# Shaping a minibinder against ScmC

Our target is ScmC, a SynChlorMet cassette protein from an Oscillospiraceae bacterium. The site is a mostly helical surface, where hydrophobic side chains lie among charged ones.

Here is the target: MEHDYLIAGLRVRMDSFGRTLSQAEPYLTETVGQADITITSNPQSLKDRQPHLSLDDCEYLCTGGSFYRQLLDFDGMLLHSSAVVMDGYAYLFSAPCGTGKSTHTNMWRAAFGEAVVMLNDDKPALRKEDDCWYAYGTPWSGKTDQNINMRVPIGGICVLSRGEINEIEPYYGAKAIFSLLDQTVRPKMANVRTRLLELLDDLMLSVPMWKLRCTPTKEAALISQAAMSKEAIKRFGGKQS

And here is our starting binder, 65 residues long: MKKELRRMLANIYLEFHGPFTKEHKKKIERLKDALDEDISEEEQEILKKVIRNFRAVLEKAKEKQ

Folding the sequences together gives this model.
Amino acid sequence: MEHDYLIAGLRVRMDSFGRTLSQAEPYLTETVGQADITITSNPQSLKDRQPHLSLDDCEYLCTGGSFYRQLLDFDGMLLHSSAVVMDGYAYLFSAPCGTGKSTHTNMWRAAFGEAVVMLNDDKPALRKEDDCWYAYGTPWSGKTDQNINMRVPIGGICVLSRGEINEIEPYYGAKAIFSLLDQTVRPKMANVRTRLLELLDDLMLSVPMWKLRCTPTKEAALISQAAMSKEAIKRFGGKQS
Amino acid sequence: MKKELRRMLANIYLEFHGPFTKEHKKKIERLKDALDEDISEEEQEILKKVIRNFRAVLEKAKEKQ
Repeated sequence: MEHDYLIAGLRVRMDSFGRTLSQAEPYLTETVGQADITITSNPQSLKDRQPHLSLDDCEYLCTGGSFYRQLLDFDGMLLHSSAVVMDGYAYLFSAPCGTGKSTHTNMWRAAFGEAVVMLNDDKPALRKEDDCWYAYGTPWSGKTDQNINMRVPIGGICVLSRGEINEIEPYYGAKAIFSLLDQTVRPKMANVRTRLLELLDDLMLSVPMWKLRCTPTKEAALISQAAMSKEAIKRFGGKQS
Repeated sequence: MKKELRRMLANIYLEFHGPFTKEHKKKIERLKDALDEDISEEEQEILKKVIRNFRAVLEKAKEKQ
């Protein structure tokens, strides 16, 4: 079924039927005019190539891929991450698959309770608007379907790794950039790759970035929250307050 | 110059998305380390040539597939 949605501040026209249709419901908007992004996908084609996946999962992957590829045209990008909101800022936690992004953000929720809201647990959209980087909830929120239809200024981005102790430090330079490249789209066209890299450079200059070695504990959440929120308030607190 | 070099390596990384060998991964890590060091303009010119040569190595490896 084809509907119009307002996703990441963009009018998206999308034909969907299963998981994506359900997860996109909070983003429904009135069908008018021309869409910014049109999503047509063939999930059966992916199902034929990867029969282990359900058709619903194929739809989720195909529609998400289409959206995030086109988002680059609107000063936005994917960061595969678990994103939480606390005190008016979004905090994004990214890592290789199986490293525990959602485990860490669940520890924020366990440690800080109702002060923490899950913005998006899989594929938040990041957009630069009016010289500020925002994170958005989107329909592409993983199997938990944990997202909220809202826009929040980004306070920090953290790359996770497992360790025996909890420690956090600022993370910058080529190593930091390459960590994020593993967690976003891989454009085939050279001009689109240039656009992605320009956005990523701007993001890294605008938003504090962190490396956290962590255990799956509340103590890790206390450490990341303290460091990341202090810097976010220092850099952006005059603008928000 | 370092921003240009970082983008050269990042573009290689994005373009060559087949599995890198252990040798290629090790080279990528060494290049990342070099980009994060405080290097002279002369050293940056040398690094530029190393990155270009690495691209050529990857292109030849892709042709054999």

The binder's first helix lies across target Phe178, Leu181 and Leu197, with Arg193 and Asp201 as charged partners. Its second helix meets target Ala174, Lys175 and Phe178. Throughout, residues numbered above 170 belong to the target, and the rest to the binder.

Each step edits the best design so far, which we call the reference. Every structure and every effect on binding is a model's plausible estimate, and none is measured.

## Leu9→Tyr + Glu15→Gln

We begin in the first helix, where Leu9 rests on target Phe178 and Glu15 forms a salt bridge with Arg193. Together, these edits are predicted to weaken binding. Both new residues keep their neighbours, but neutral glutamine cannot form the salt bridge, a likely cost.

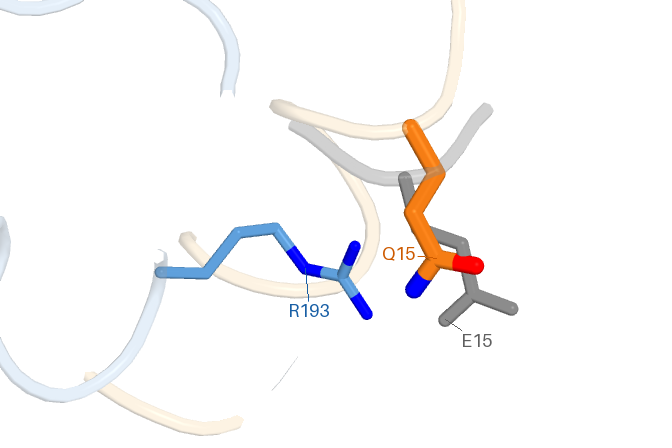
Glu15→Gln beside target Arg193, with the old side chain gray, the new one orange and target residues blue. Only one of the repeated predictions is pictured each time, with dashes for its possible hydrogen bonds; some don't hold up in repeat predictions, and the text doesn't count them.

## Arg7→Gln

Arg7, also in the first helix, touches Glu198 and pairs with Asp201. Predicted binding is about the same with glutamine, so the reference stands. Gln7 meets Leu197 and hydrogen-bonds to both acids, perhaps offsetting the lost salt bridge.

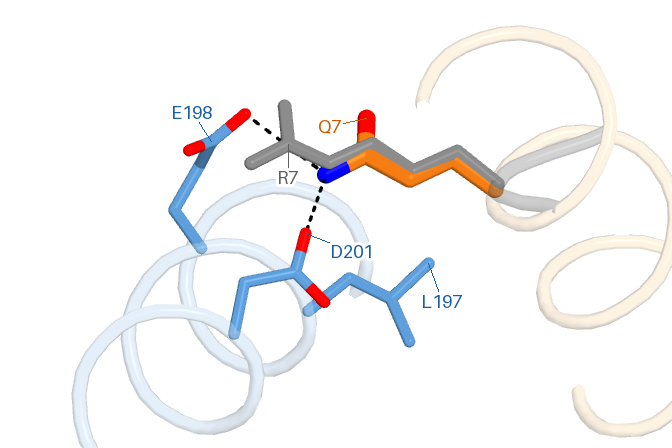
Arg7→Gln with target Leu197, Glu198 and Asp201.

## Arg7→Lys + Leu14→Phe

Now we change that arginine along with Leu14, which sits further along the helix among Leu181, Arg186, Arg193 and Leu197. The prediction is weaker binding. Lys7 touches Leu197 but misses Asp201, Phe14 trades Leu197 for Pro187, and Asn11 loses its hydrogen bond to Arg193. Either edit could be responsible.

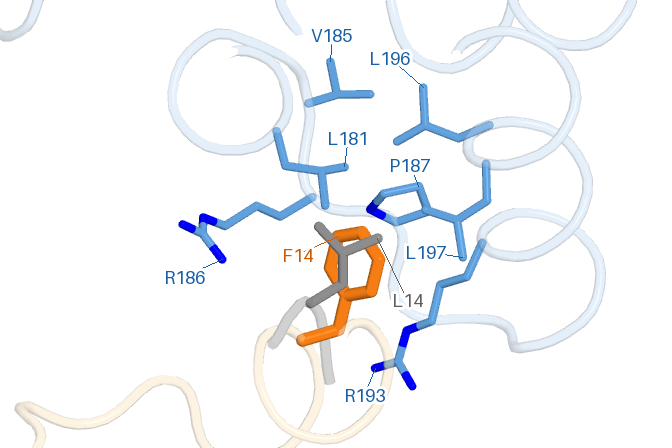
Leu14→Phe among target Leu181, Arg186, Pro187, Arg193 and Leu197.

## Arg6→Met + Asn11→Gln

In the first helix, Arg6 lies against Ala174 and Ile177 and pairs with Asp201, while Asn11 hydrogen-bonds to Arg193. This step is predicted to strengthen binding, and both edits enter the reference.

Met6 keeps the nonpolar contacts without the salt bridge. Gln11 retains Arg193, adds hydrogen bonds to Thr194 and the Ala190 backbone, and touches Leu197. Glutamine's extra reach plausibly helps, though we cannot separate the edits.

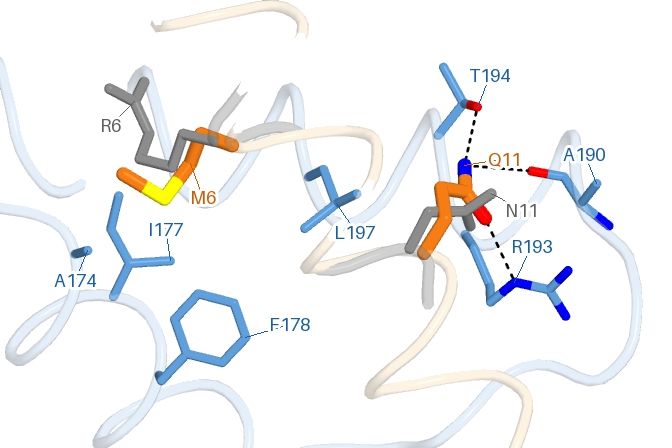
Arg6→Met + Asn11→Gln with target Ala174, Ile177, Ala190, Arg193 and Thr194.

## Leu9→Met + Ala10→Ile

Leu9 and its neighbour Ala10 both touch Phe178, and Ala10 also meets Leu197. Predicted binding weakens sharply, and the binder can no longer be placed reliably. A branched isoleucine may simply not fit where alanine does.

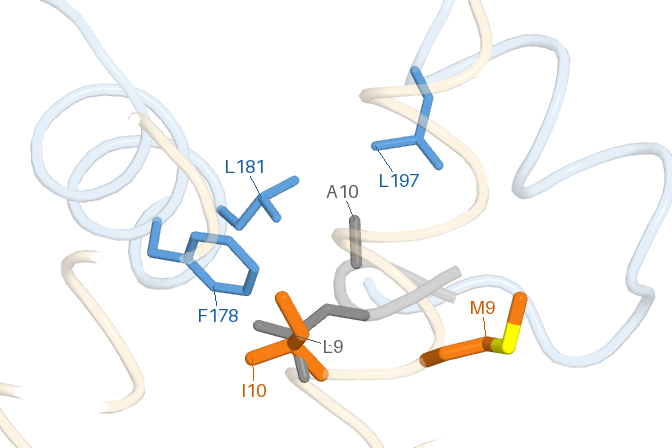
Leu9→Met + Ala10→Ile laid onto the earlier design's pose, with target Phe178, Leu181 and Leu197.

## Ala10→Ile + Lys32→Glu

The same alanine edit now accompanies one at Lys32, which reaches Phe178 from the second helix. This pair, too, is predicted to weaken binding greatly, leaving no trustworthy arrangement to inspect. Ile10 is the shared suspect, although it is never tested alone.

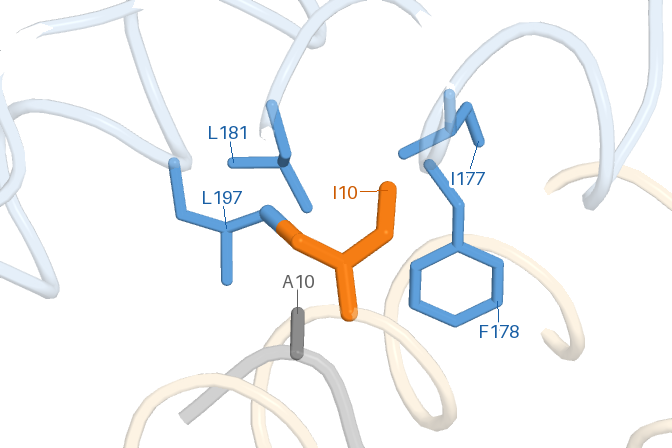
Ala10→Ile with target Ile177, Phe178, Leu181 and Leu197.

## Met6→Phe + Glu29→Pro

Met6 contacts Ala174 and Ile177, while Glu29, in the second helix, only grazes Lys175. Modelled binding becomes far weaker, and the binder's position is uncertain. Proline could disrupt its helix, or the rigid phenyl ring could crowd the interface.

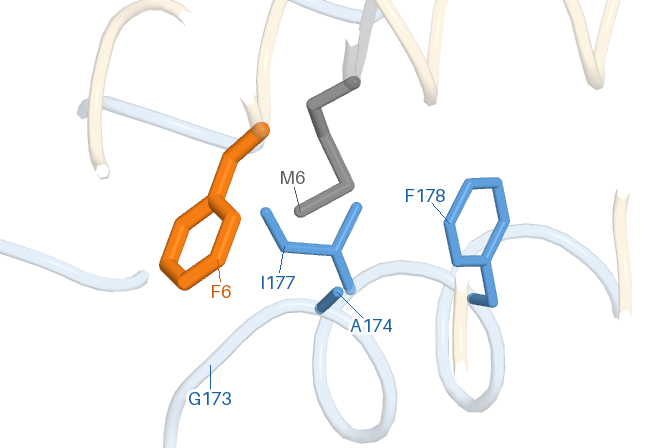
Met6→Phe near target Gly173, Ala174, Ile177 and Phe178.

## Glu15→Asp + Asp36→Ile

Glu15 pairs with Arg193. Asp36, in the second helix, sits against Gly173 and Ala174 and hydrogen-bonds to the latter's backbone. We get a large predicted weakening, with no dependable complex. Aspartate may be too short at 15, and isoleucine's side chain cannot accept that hydrogen bond at the start of a target helix.

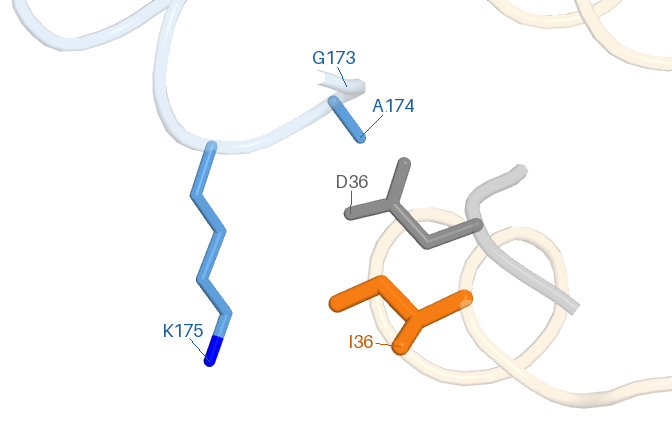
Asp36→Ile beside target Gly173, Ala174 and Lys175.

## Gln11→Lys + Glu29→Trp

Gln11 hydrogen-bonds to Ala190, Arg193 and Thr194, whereas Glu29 just brushes Lys175. These edits are predicted to weaken binding severely. Trp29 remains peripheral, and Lys11 keeps only the Leu197 contact. Losing the hydrogen bonds while adding positive charge near Arg193 seems the likelier cause.

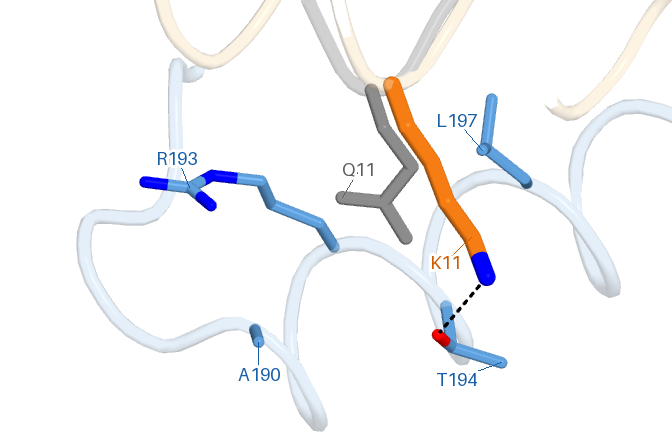
Gln11→Lys with target Ala190, Arg193, Thr194 and Leu197.

## Leu14→Val + Glu15→Ile

Here Leu14 nestles among Leu181, Arg186, Arg193, Leu196 and Leu197, next to the Glu15 salt bridge. Binding is predicted to be much weaker, and no convincing placement emerges. Valine may underfill the pocket, isoleucine removes the charge, and both branch near the backbone, which helices tend to disfavor.

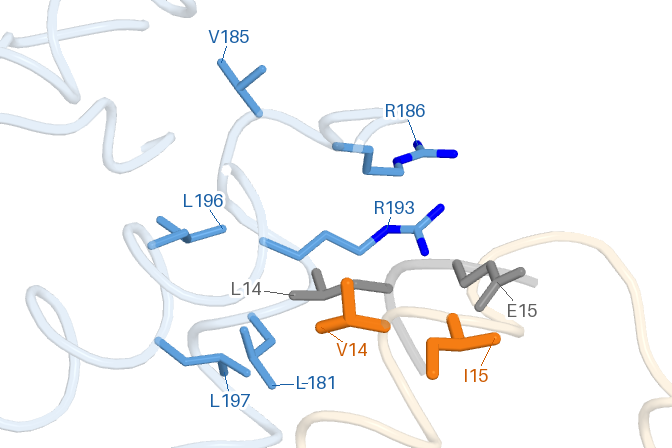
Leu14→Val + Glu15→Ile with target Leu181, Arg186, Arg193 and Leu197.

## Arg7→His

In the reference, Arg7 leans on Leu197 and forms a salt bridge with Asp201. Histidine is predicted to strengthen binding, and we carry it forward. Its ring lies against both residues and hydrogen-bonds to Asp201. This edit stands alone, so the gain is its own, perhaps because a compact ring offers packing and polarity with less flexibility to lose.

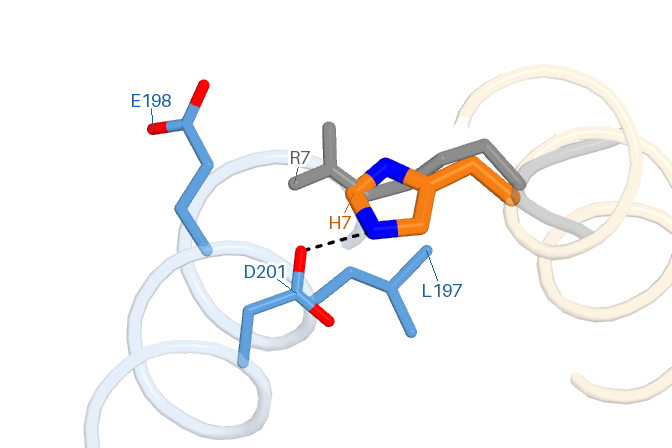
Arg7→His with target Leu197, Glu198 and Asp201.

## Ala10→Met + Glu15→Tyr

Ala10 faces Leu197, and Glu15 still pairs with Arg193. Changing both weakens predicted binding markedly. Met10 reaches Ile177, Phe178 and Leu181 as well, but Tyr15 lacks the salt bridge and binder Leu35 leaves Ala174. Despite its added contacts, methionine may be wedging the surfaces apart.

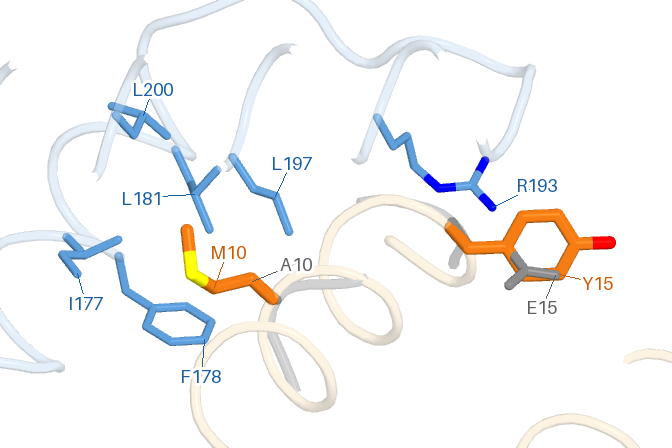
Ala10→Met + Glu15→Tyr with target Ile177, Phe178, Leu181, Arg193 and Leu197.

## Leu9→Ile + Glu15→Lys

We return to Leu9 on Phe178 and Glu15 on Arg193. The model predicts far weaker binding. Ile9 keeps its partner, but Lys15 meets Arg193 without a salt bridge, and Gln11 slips off Leu197. Repulsion between like charges probably contributes.

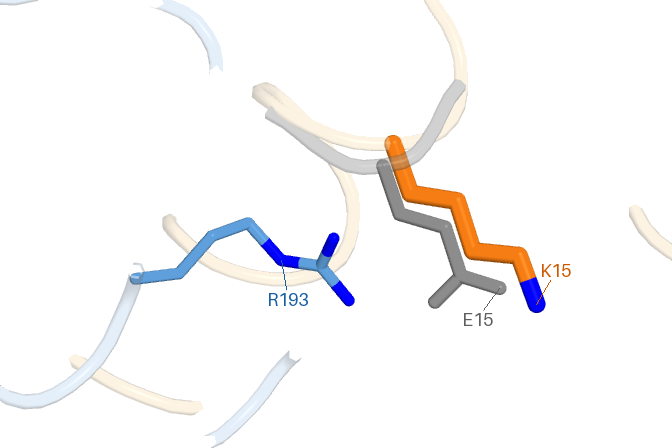
Glu15→Lys beside target Arg193.

## Leu14→Phe + Glu15→Lys

Leu14 now contacts Leu181, Arg186 and Arg193, the partner of Glu15. Again, binding is expected to weaken greatly. Phe14 adds Leu196, but Lys15 hardly reaches Arg193, and His7, Gln11 and Tyr13 each lose some packing. Bulk and reversed charge may both unsettle the helix.

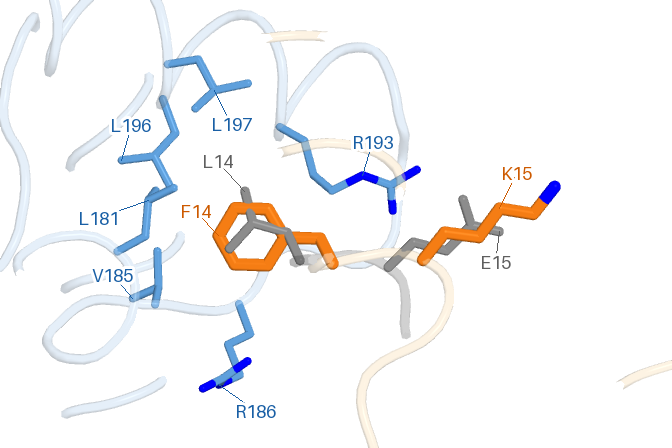
Leu14→Phe + Glu15→Lys with target Leu181, Arg186, Arg193 and Leu196.

## Lys32→Thr

On the second helix, Lys32 now lies against Ala174, Lys175 and Phe178. Threonine leaves predicted binding essentially unchanged and is not kept. It holds the same contacts, and binder Ile28 gains Phe178, suggesting that lysine's length and charge are dispensable.

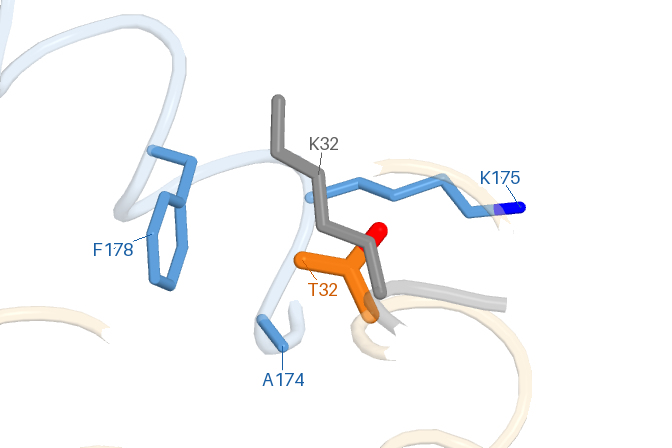
Lys32→Thr with target Ala174, Lys175 and Phe178.

## Leu14→Ile

What about swapping Leu14 for its isomer, against Leu181, Arg186 and Arg193? Computed binding holds about level, so leucine stays. Ile14 meets the same residues, although Tyr13 loses a backbone hydrogen bond to Arg186. Similar volume and hydrophobicity seem to suffice.

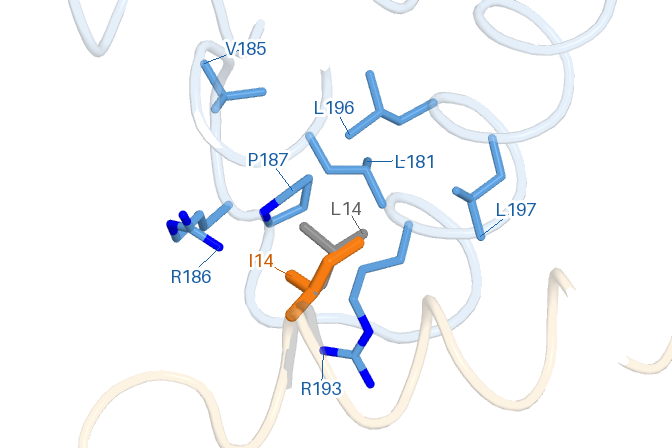
Leu14→Ile among target Leu181, Arg186 and Arg193.

## Leu14→Tyr

Next, tyrosine takes leucine's place among those same neighbours. This edit is predicted to weaken binding substantially. Tyr14 reaches Leu196 and hydrogen-bonds to the Leu181 backbone, but the Gln11–Ala190 and Tyr13–Arg186 hydrogen bonds disappear, as does the Lys32–Ala174 contact. Accommodating the ring probably shifts the binder.

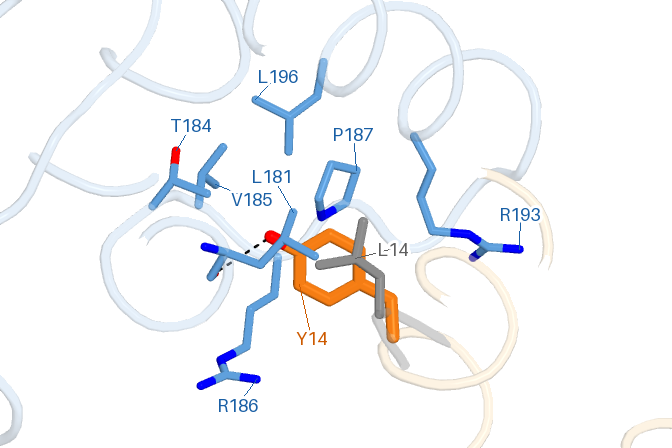
Leu14→Tyr among target Leu181, Arg186, Arg193 and Leu196.

## Lys2→Met + Lys32→Val

Lys2, early in the first helix, has no lasting target contact, while Lys32 touches Ala174, Lys175 and Phe178. The pair is predicted to strengthen binding and becomes the reference.

Met2 finds no steady partner, Val32 keeps the same neighbours, and His7 loses its packing against Asp201, so the contacts do not explain the gain. A nonpolar residue may suit Phe178 and relieve repulsion from Lys175, but neither edit can claim the credit.

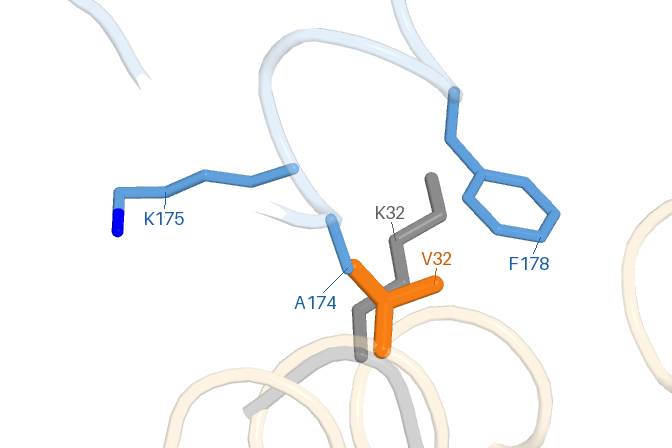
Lys32→Val with target Ala174, Lys175 and Phe178.

## What this target wants

Our best design carries Lys2→Met + Arg6→Met + Arg7→His + Asn11→Gln + Lys32→Val. It is predicted to bind far more strongly than the start, with a confidently modelled interface.

Here is its sequence: MMKELMHMLAQIYLEFHGPFTKEHKKKIERLVDALDEDISEEEQEILKKVIRNFRAVLEKAKEKQ

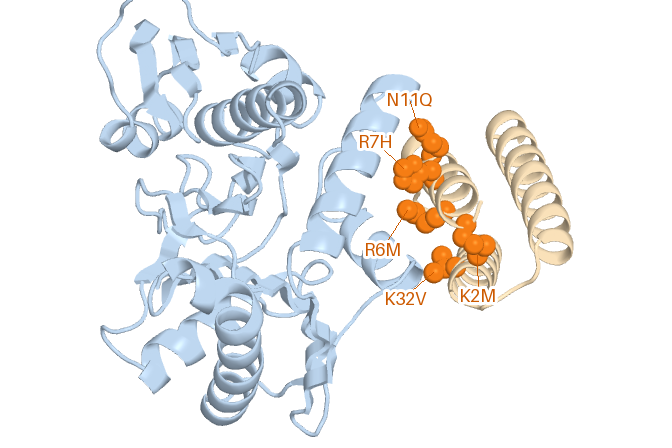
The final complex, with the target pale blue, the binder pale orange and side chains that differ from the start as orange spheres.

The predictions favor a closely fitted nonpolar centre: Met6, Leu9, a small Ala10 and Tyr13 around target Phe178, with Val32 alongside. Position 14 does best with leucine or isoleucine against Leu181 and Arg193.

Around that centre, they favor polar groups with suitable reach: histidine at 7 for Asp201, glutamine at 11 for Ala190, Arg193 and Thr194, glutamate at 15 for Arg193, and aspartate at 36 for the backbone of Ala174 and Lys175. Lys3 also pairs with Asp201 and Tyr13 hydrogen-bonds to Asp182, though neither binder position is varied.

They disfavor aromatic rings at 14, larger residues at 10, lysine at 11, proline in the second helix, and replacing Glu15 or Asp36. Apart from tyrosine at 14, those warnings come from paired edits, so we should hold them more loosely.